Scientist: The target is the bacterial flagellar assembly factor FliW.

Target sequence: MVAFDTSRFGQVEVGEDRIIRFPAGLLGFPHLHRYVLIDYKDTPLRWLQAVDDPDVAFIVADPKSIAGDRTVTLGGDVVQSLRIEHEDDLAVLLILRVEGGKVIANLNGPLAINSSRMLGAQAVLDGA

Starting minibinder: SLEELLEEFLREEGFSEEEIELFLEEFREFEAGGAFDPDAEAEDENEVVVPLSVEELFVVMIDQVMRENGLFRNYRSIFDFHEKLQ

Co-folded model of the target and the binder:
């Protein structure tokens, strides 16, 4: 069991098997490597909460709940870094943000997770 | 009105008048920006508008204001506000 503080949810305690490791971190947060997903009741909203910083969390959602048929593209380097062996091991999440009075998801920065290894990476698809 | 209910909730949670105005400003930006419009589209081709319920939109809005202004409260209290709006 891992116990840690969060500014949003108070103290959280989870099994170690729920910790997702991001060896390169997320964009803007390369120093934070351990995350957990916190479901919010029966809503589609989930928080990707940093274990090591109580103030850092990202609101995320499954692409299927967002656009249905929009395709999320991952870079080959990201997929290889996750050591995906089976298609069913891959989970994809999009980070949500507020812009222009709307809630949007950025298709160029998806999170990819190998759910069997609990290993994640953020893809950066915009080479420009 | 939803704005009046939001304001009442924020007073009950102990936010100051100055803090409450920050939330109301964001609510008005959501209204003006089409957050409640099911046909709204993102302006960037690499982005998509996320289809959320009114209650889910309030959770995102409240989180945005809390983060930007360092105003965090335990989200169990905010969830009670969310349920009250239903």
């Amino acid at each position: 069991m891992v116990a840690f503080d969060t500014s949003r949810f108070g103290q959280v305690e989870v099994g170690e098997d729920r910790i997702i490791r991001f060896p390169a971190g997320l964009l803007g947060f390369p120093h934070l490597h351990r995350y957990v997903l916190i479901d919010y009741k029966d809503t589609p909203l989930r928080w990707l909460q940093a274990v090591d910083d109580p103030d850092v969390a990202f609101i995320v959602a499954d692409p299927k709940s967002i656009a249905g048929d929009r395709t999320v593209t991952l870079g080959g380097d990201v997929v290889q870094s996750l050591r995906i062996e089976h298609e069913d091991d891959l989970a994809v999440l999009l980070i949500l943000r507020v812009e222009g009075g709307k809630v949007i998801a950025n298709l160029n920065g998806p999170l990819a997770i190998n759910s069997s290894r609990m290993l994640g990476a953020q893809a950066v698809l915009d080479g420009a | 009105s939803l704005e009046e209910l939001l304001e009442e909730f924020l007073r009950e949670e102990g936010f100051s008048e100055e803090e409450i105005e920050l939330f109301l400003e964001e609510f008005r930006e959501f209204e003006a920006g089409g957050a409640f419009d099911p046909d709204a589209e993102a302006e960037d081709e690499n982005e998509v508008v996320v289809p959320l319920s009114v209650e889910e939109l309030f959770v995102v809005m409240i989180d945005q204001v809390m983060r930007e202004n360092g105003l965090f409260r335990n989200y169990r209290s905010i969830f009670d506000f969310h349920e009250k709006l239903q």

All structures and binding effects we discuss are computed, not measured.

What happens when the binder takes A35Q and V60L?

Colleague: Computed binding stays about the same, so the starting design remains our template. In a binder loop, Q35 trades a backbone hydrogen bond with the target's G101 for a hydrogen bond to its V103 backbone and packing against K102 and V103. In helix 3, leucine shifts position 60 from the target's V103 to I59 and L96, exchanging one hydrophobic patch for another.

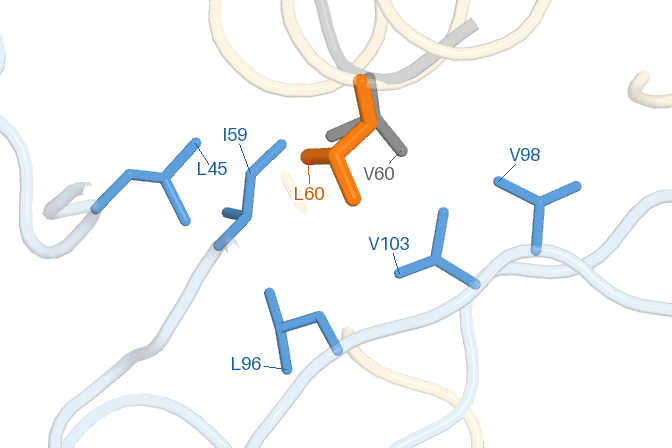
V60L near target I59, L96 and V103, with the old side chain in gray, the new one in orange and target residues in blue. Each close-up shows one of several predicted models, with close polar atoms joined by dashes; the text follows the consensus of the predictions, so the two can differ.

Scientist: How about V54P with E83Y?

Colleague: That makes little predicted difference, and neither change is kept. Position 54, in helix 3, has no lasting contact as valine or proline. In helix 4, E83 gives up a salt bridge with the target's K41, and the tyrosine rests on its V12 and I38. The binder's E55 now pairs with that lysine, which may compensate.

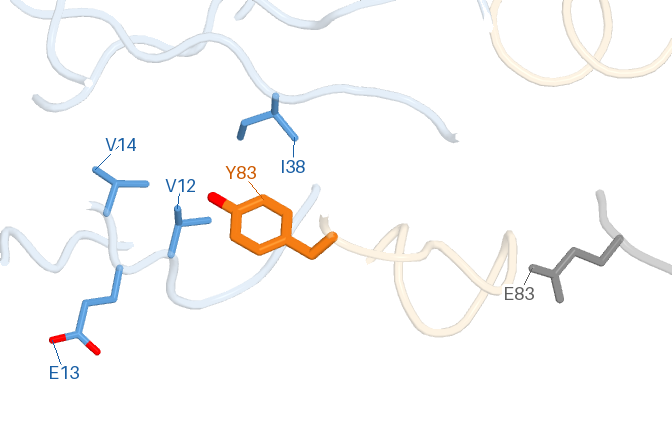
E83Y near target V12 and I38, with the old binder laid onto the new pose.

Scientist: What do D63F and R76K do?

Colleague: Computed binding goes down, so the template stays. D63, in helix 3, forms a salt bridge with the target's R8. Phenylalanine packs against target R8, W47, A57 and I59 but cannot balance the arginine's charge, a plausible cost. Position 76, in helix 4, only grazes the target either way, though its part isn't tested separately.

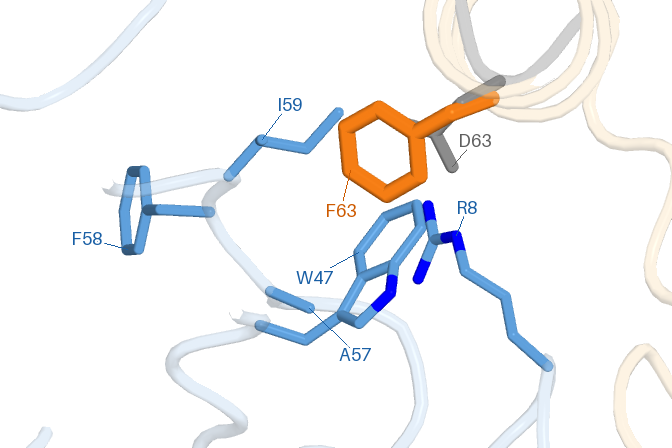
D63F among target R8, W47, A57 and I59.

Scientist: And V60L together with D63N?

Colleague: This mutant is expected to be a much weaker binder and is dropped. L60 reaches the target's L45, I59 and L96 as well as V103. N63 has nearly the shape of aspartate, but offers target R8 a hydrogen bond in place of a salt bridge. Since V60L is tolerated alongside A35Q, the missing charge is the likelier cause.

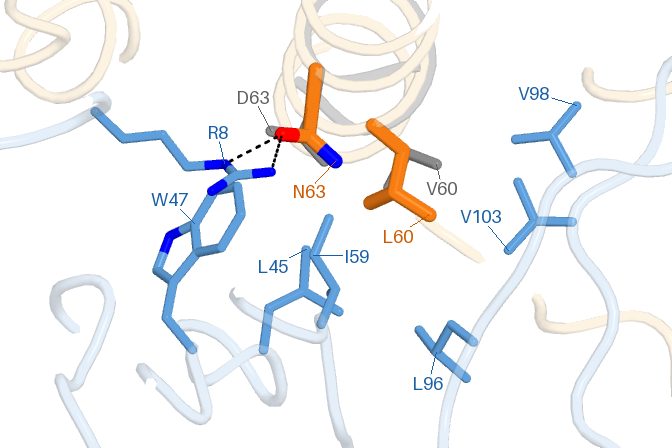
V60L and D63N with target R8, L45, W47, I59, L96 and V103.

Scientist: What comes of Q64V and H82Y?

Colleague: Computed binding holds level, and the template is unchanged. In helix 3, valine leans on the target's V98 as glutamine does. In helix 4, tyrosine turns a glancing contact with the target's Y40 into fuller packing, with no evident benefit.

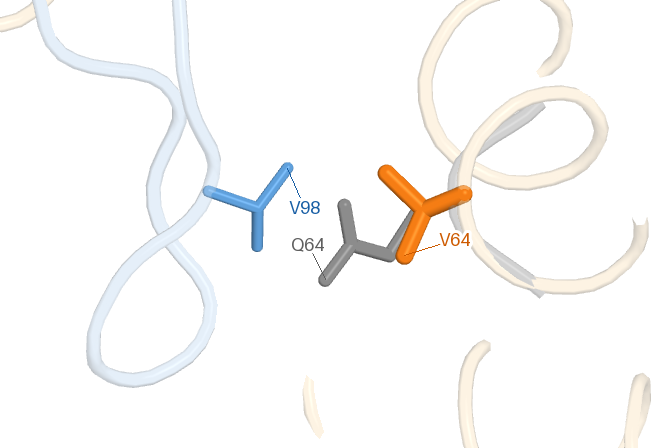
Q64V beside target V98.

Scientist: Suppose the binder gets E47W and D63W.

Colleague: The pair is computed to be strongly unfavorable and is discarded. Loop residue E47 loses its salt bridge with the target's R97, and D63 loses its own with the target's R8. Each tryptophan packs against the arginine and its neighbors, but the added bulk seems a poor substitute. The blame can't be divided from this mutant alone.

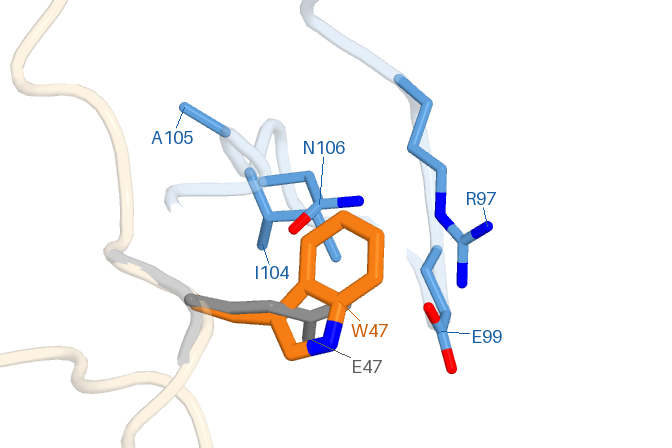
E47W near target R97, I104, A105 and N106.

Scientist: What about Q64N with N74E?

Colleague: Computed binding goes up, and this becomes the template. The shorter amide at 64 still rests on the target's V98. Loop residue N74 brushes the target's R8, F9 and G10, whereas glutamate has no settled partner. Elsewhere, the binder's V60 and F79 gain packing on target I59 and F9 respectively, while its E83 loses the salt bridge to target K41. These contacts don't clearly explain the gain or single out either change.

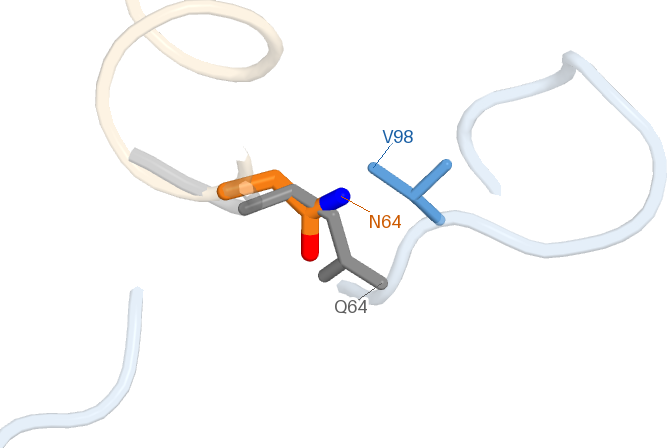
Q64N beside target V98.

Scientist: On that template, how do L6F and K84L fare?

Colleague: They give what is expected to be a weaker binder, so both are left behind. Neither position 6 in helix 1 nor 84 in helix 4 holds on to the target, before or after. The binder's A35 loses its backbone hydrogen bond with target G101, and its V60 leaves target I59, so the effect may be indirect.

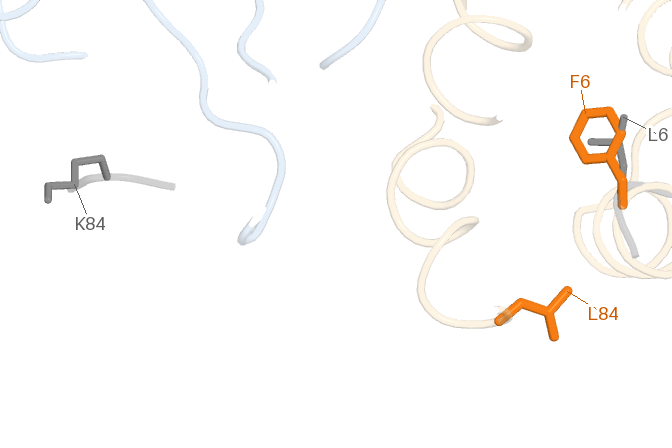
K84L and L6F, with the old binder laid onto the new pose and no target residue close enough to draw.

Scientist: And F30T plus V48Y?

Colleague: Computed binding drops, and the template stands. F30, in helix 2, lies against the target's V98, G101 and V103, while the small threonine scarcely reaches G101. In the binder's loop, Y48 keeps the backbone hydrogen bond with target A105, adds one to the backbone of I66, and gains packing on I66 and A67. Losing the ring at 30 may outweigh that, or the tyrosine may unsettle its neighbors, since the binder's V50 and P51 both lose packing.

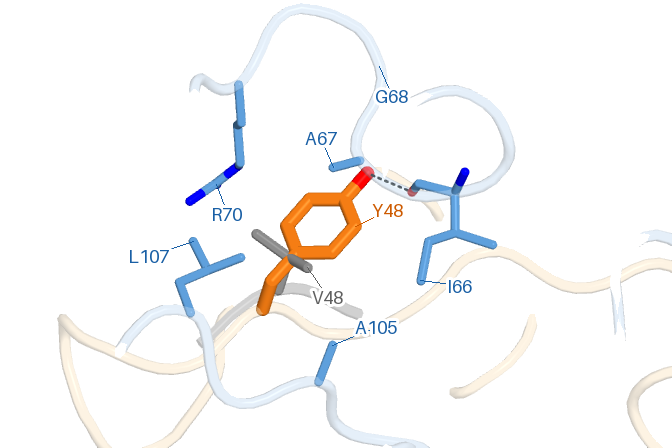
V48Y among target I66, A67, R70, A105 and L107.

Scientist: What is the result for E26R and L57I?

Colleague: They are computed to be roughly neutral and aren't adopted. E26, in helix 2, only skims the target's V98, and L57, in helix 3, rests on its V103. Neither replacement keeps a regular contact, which suggests these interactions are dispensable here.

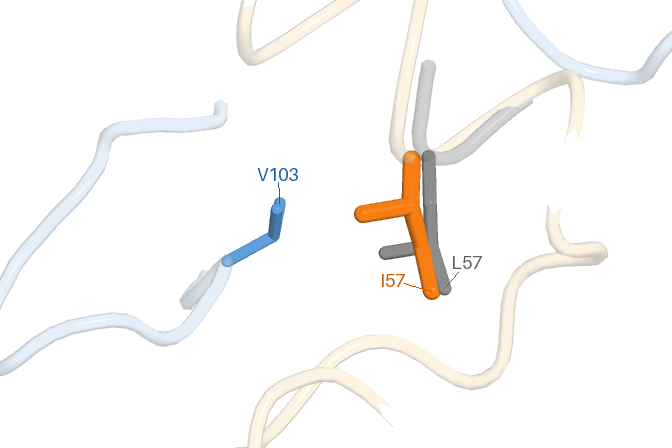
L57I near target V103.

Scientist: How does F30N with N46Q turn out?

Colleague: Computed binding goes down sharply, so we keep the template. Loop residue Q46 preserves both the backbone hydrogen bond with the target's L107 and the packing on its N108. N30 touches target G101 but loses V98 and V103. Both mutants that put a small polar residue at 30 do worse, suggesting those valines favor a large hydrophobic partner, though neither isolates the change.

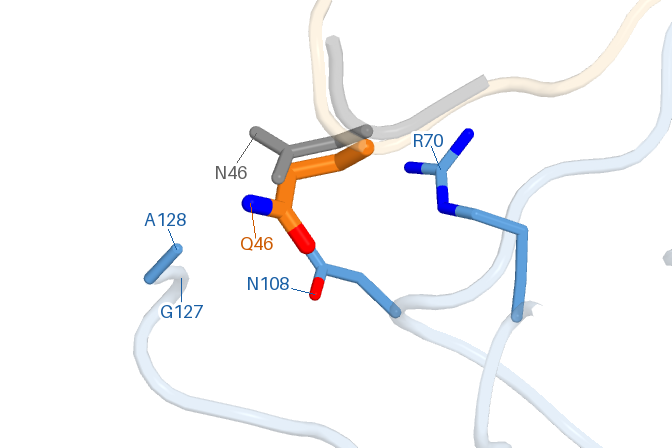
N46Q near target R70 and N108.

Scientist: What about A40W and D63E?

Colleague: That combination is expected to be a far weaker binder and is set aside. Loop residue A40 has a faint contact with the target's K102, and tryptophan finds no stable one. E63 retains the salt bridge with target R8 but lacks the hydrogen bond to target W47 that aspartate makes in this template. The binder's G33 and A35 also lose backbone hydrogen bonds. Length may matter at 63 as well as charge, although W40 could be responsible.

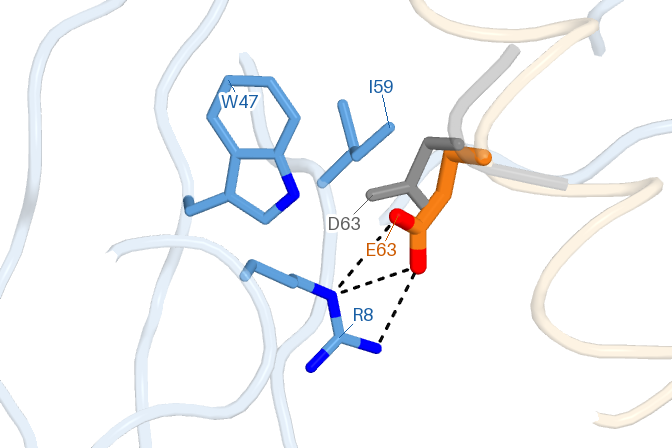
D63E with target R8, W47 and I59.

Scientist: And if the changes are E47A and E56S?

Colleague: Computed binding hardly moves, and the template carries on. A47 still touches the target's I104 but loses the salt bridge with its R97. It also removes a negative charge from beside the target's E99, so the effects may cancel. In helix 3, serine at 56 keeps target L45 while letting go of T43 and P44.

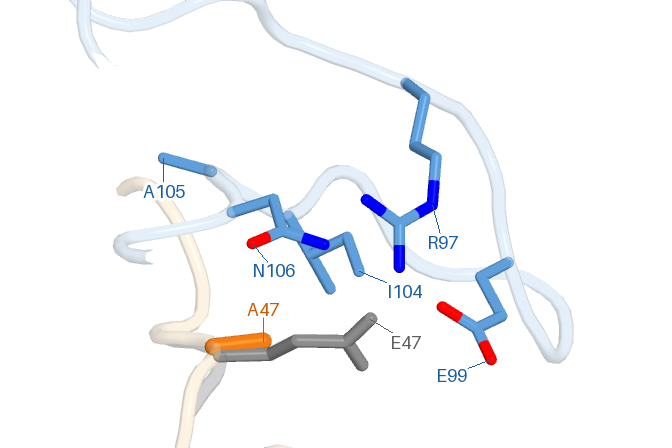
E47A near target R97, E99 and I104.

Scientist: What do E55F and D63G bring?

Colleague: A large fall in computed binding, so neither is retained. In helix 3, E55 has a hydrogen bond to the target's Y40 and a salt bridge with its K41, which phenylalanine exchanges for packing on T43. Glycine at 63 has no side chain to engage target R8, W47 or I59, and it tends to destabilize helices. Either change could contribute.

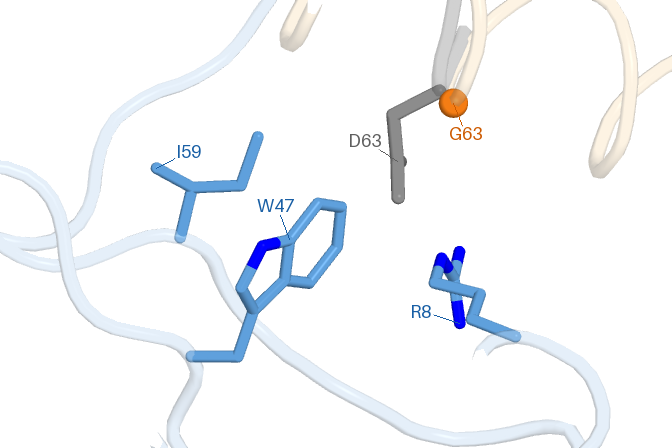
D63G with target R8, W47 and I59.

Scientist: How about V50P with H82L?

Colleague: This mutant is expected to be a much stronger binder, and it becomes the template. In the binder's loop, proline keeps packing on the target's I66, V103 and I104 but loses L96 and A105. The backbone hydrogen bond with target V103 also goes, consistent with proline having no amide hydrogen. H82 packs on the target's Y40 and K41, whereas leucine only brushes Y40.

Scientist: Why might that help?

Colleague: Proline restricts the backbone and may hold the loop in a shape that suits the target. The binder's V48 also gains packing on target A67, and its E74 forms a backbone hydrogen bond with target S7. That explanation is an inference, and H82L may share the credit.

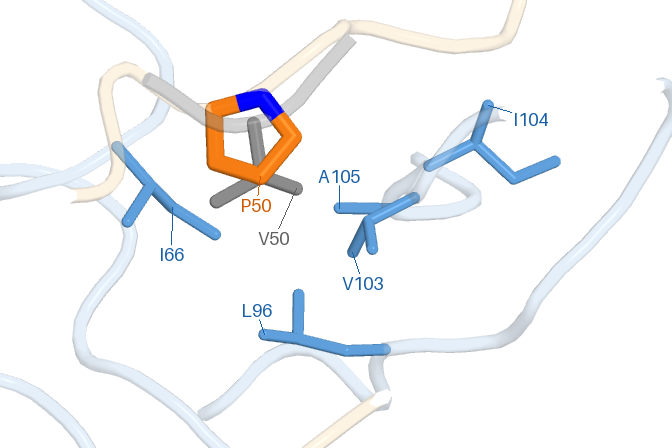
V50P among target I66, L96, V103, I104 and A105.

Scientist: From there, what do E26N and E41K do?

Colleague: They are computed to be highly unfavorable, and the template stays. Position 26 loses its slight touch on the target's V98, while loop position 41 only grazes the target's K102 with either side chain. Putting a lysine near that lysine could be repulsive, but the contacts don't account for so large a drop.

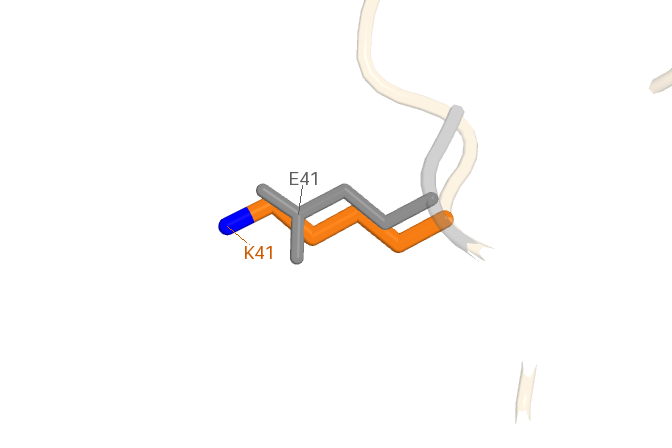
E41K, with no target residue close enough to draw.

Scientist: And V54R with D80K?

Colleague: Computed binding goes down steeply, so these aren't kept. Neither 54 in helix 3 nor 80 in helix 4 makes a persistent target contact in either form. Both changes make the binder more positive, which might matter, but the contacts leave the cause open.

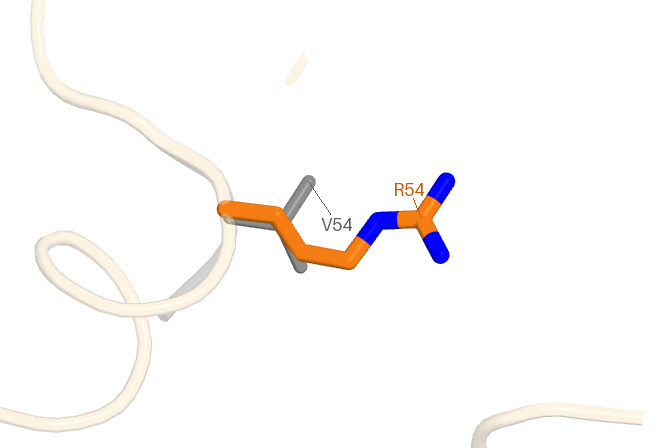
V54R, with no target residue near enough to show.

Scientist: Which design comes out best overall?

Colleague: The one carrying V50P, Q64N, N74E and H82L. It is expected to be a much stronger binder than the start, and its interface is predicted with confidence.

Final sequence: SLEELLEEFLREEGFSEEEIELFLEEFREFEAGGAFDPDAEAEDENEVVPPLSVEELFVVMIDNVMRENGLFREYRSIFDFLEKLQ

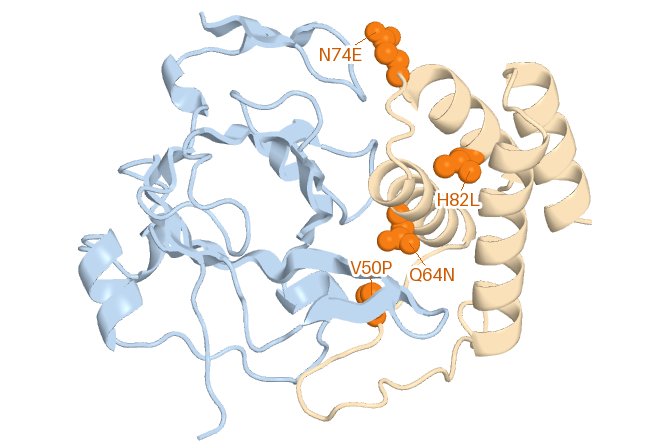
The whole final complex, with the target in pale blue, the binder in pale orange and side chains that differ from the start as orange spheres.

Scientist: So what does FliW want from a binder?

Colleague: The predictions favor a short acidic side chain at binder position 63, paired with the target's R8 beside W47 and I59. Every mutant replacing that aspartate does worse, though each carries a second change. They also favor a large hydrophobic residue at 30, against the target's V98 and V103. The binder's loop from 46 to 52 supplies backbone hydrogen bonds to target A105 and L107 and nonpolar packing on target I66 and V103, while its V59 and V60 cover further hydrophobic surface. Proline at 50 is favored together with leucine at 82, as is asparagine at 64 with glutamate at 74. Positions 47, 56 and 57 appear more forgiving.

The predictions argue against small polar residues at 30, against trading the aspartate at 63 for aromatic bulk and, more tentatively, against turning the binder's E41 or D80 into lysine. Extra packing alone is a poor guide to computed binding on this target.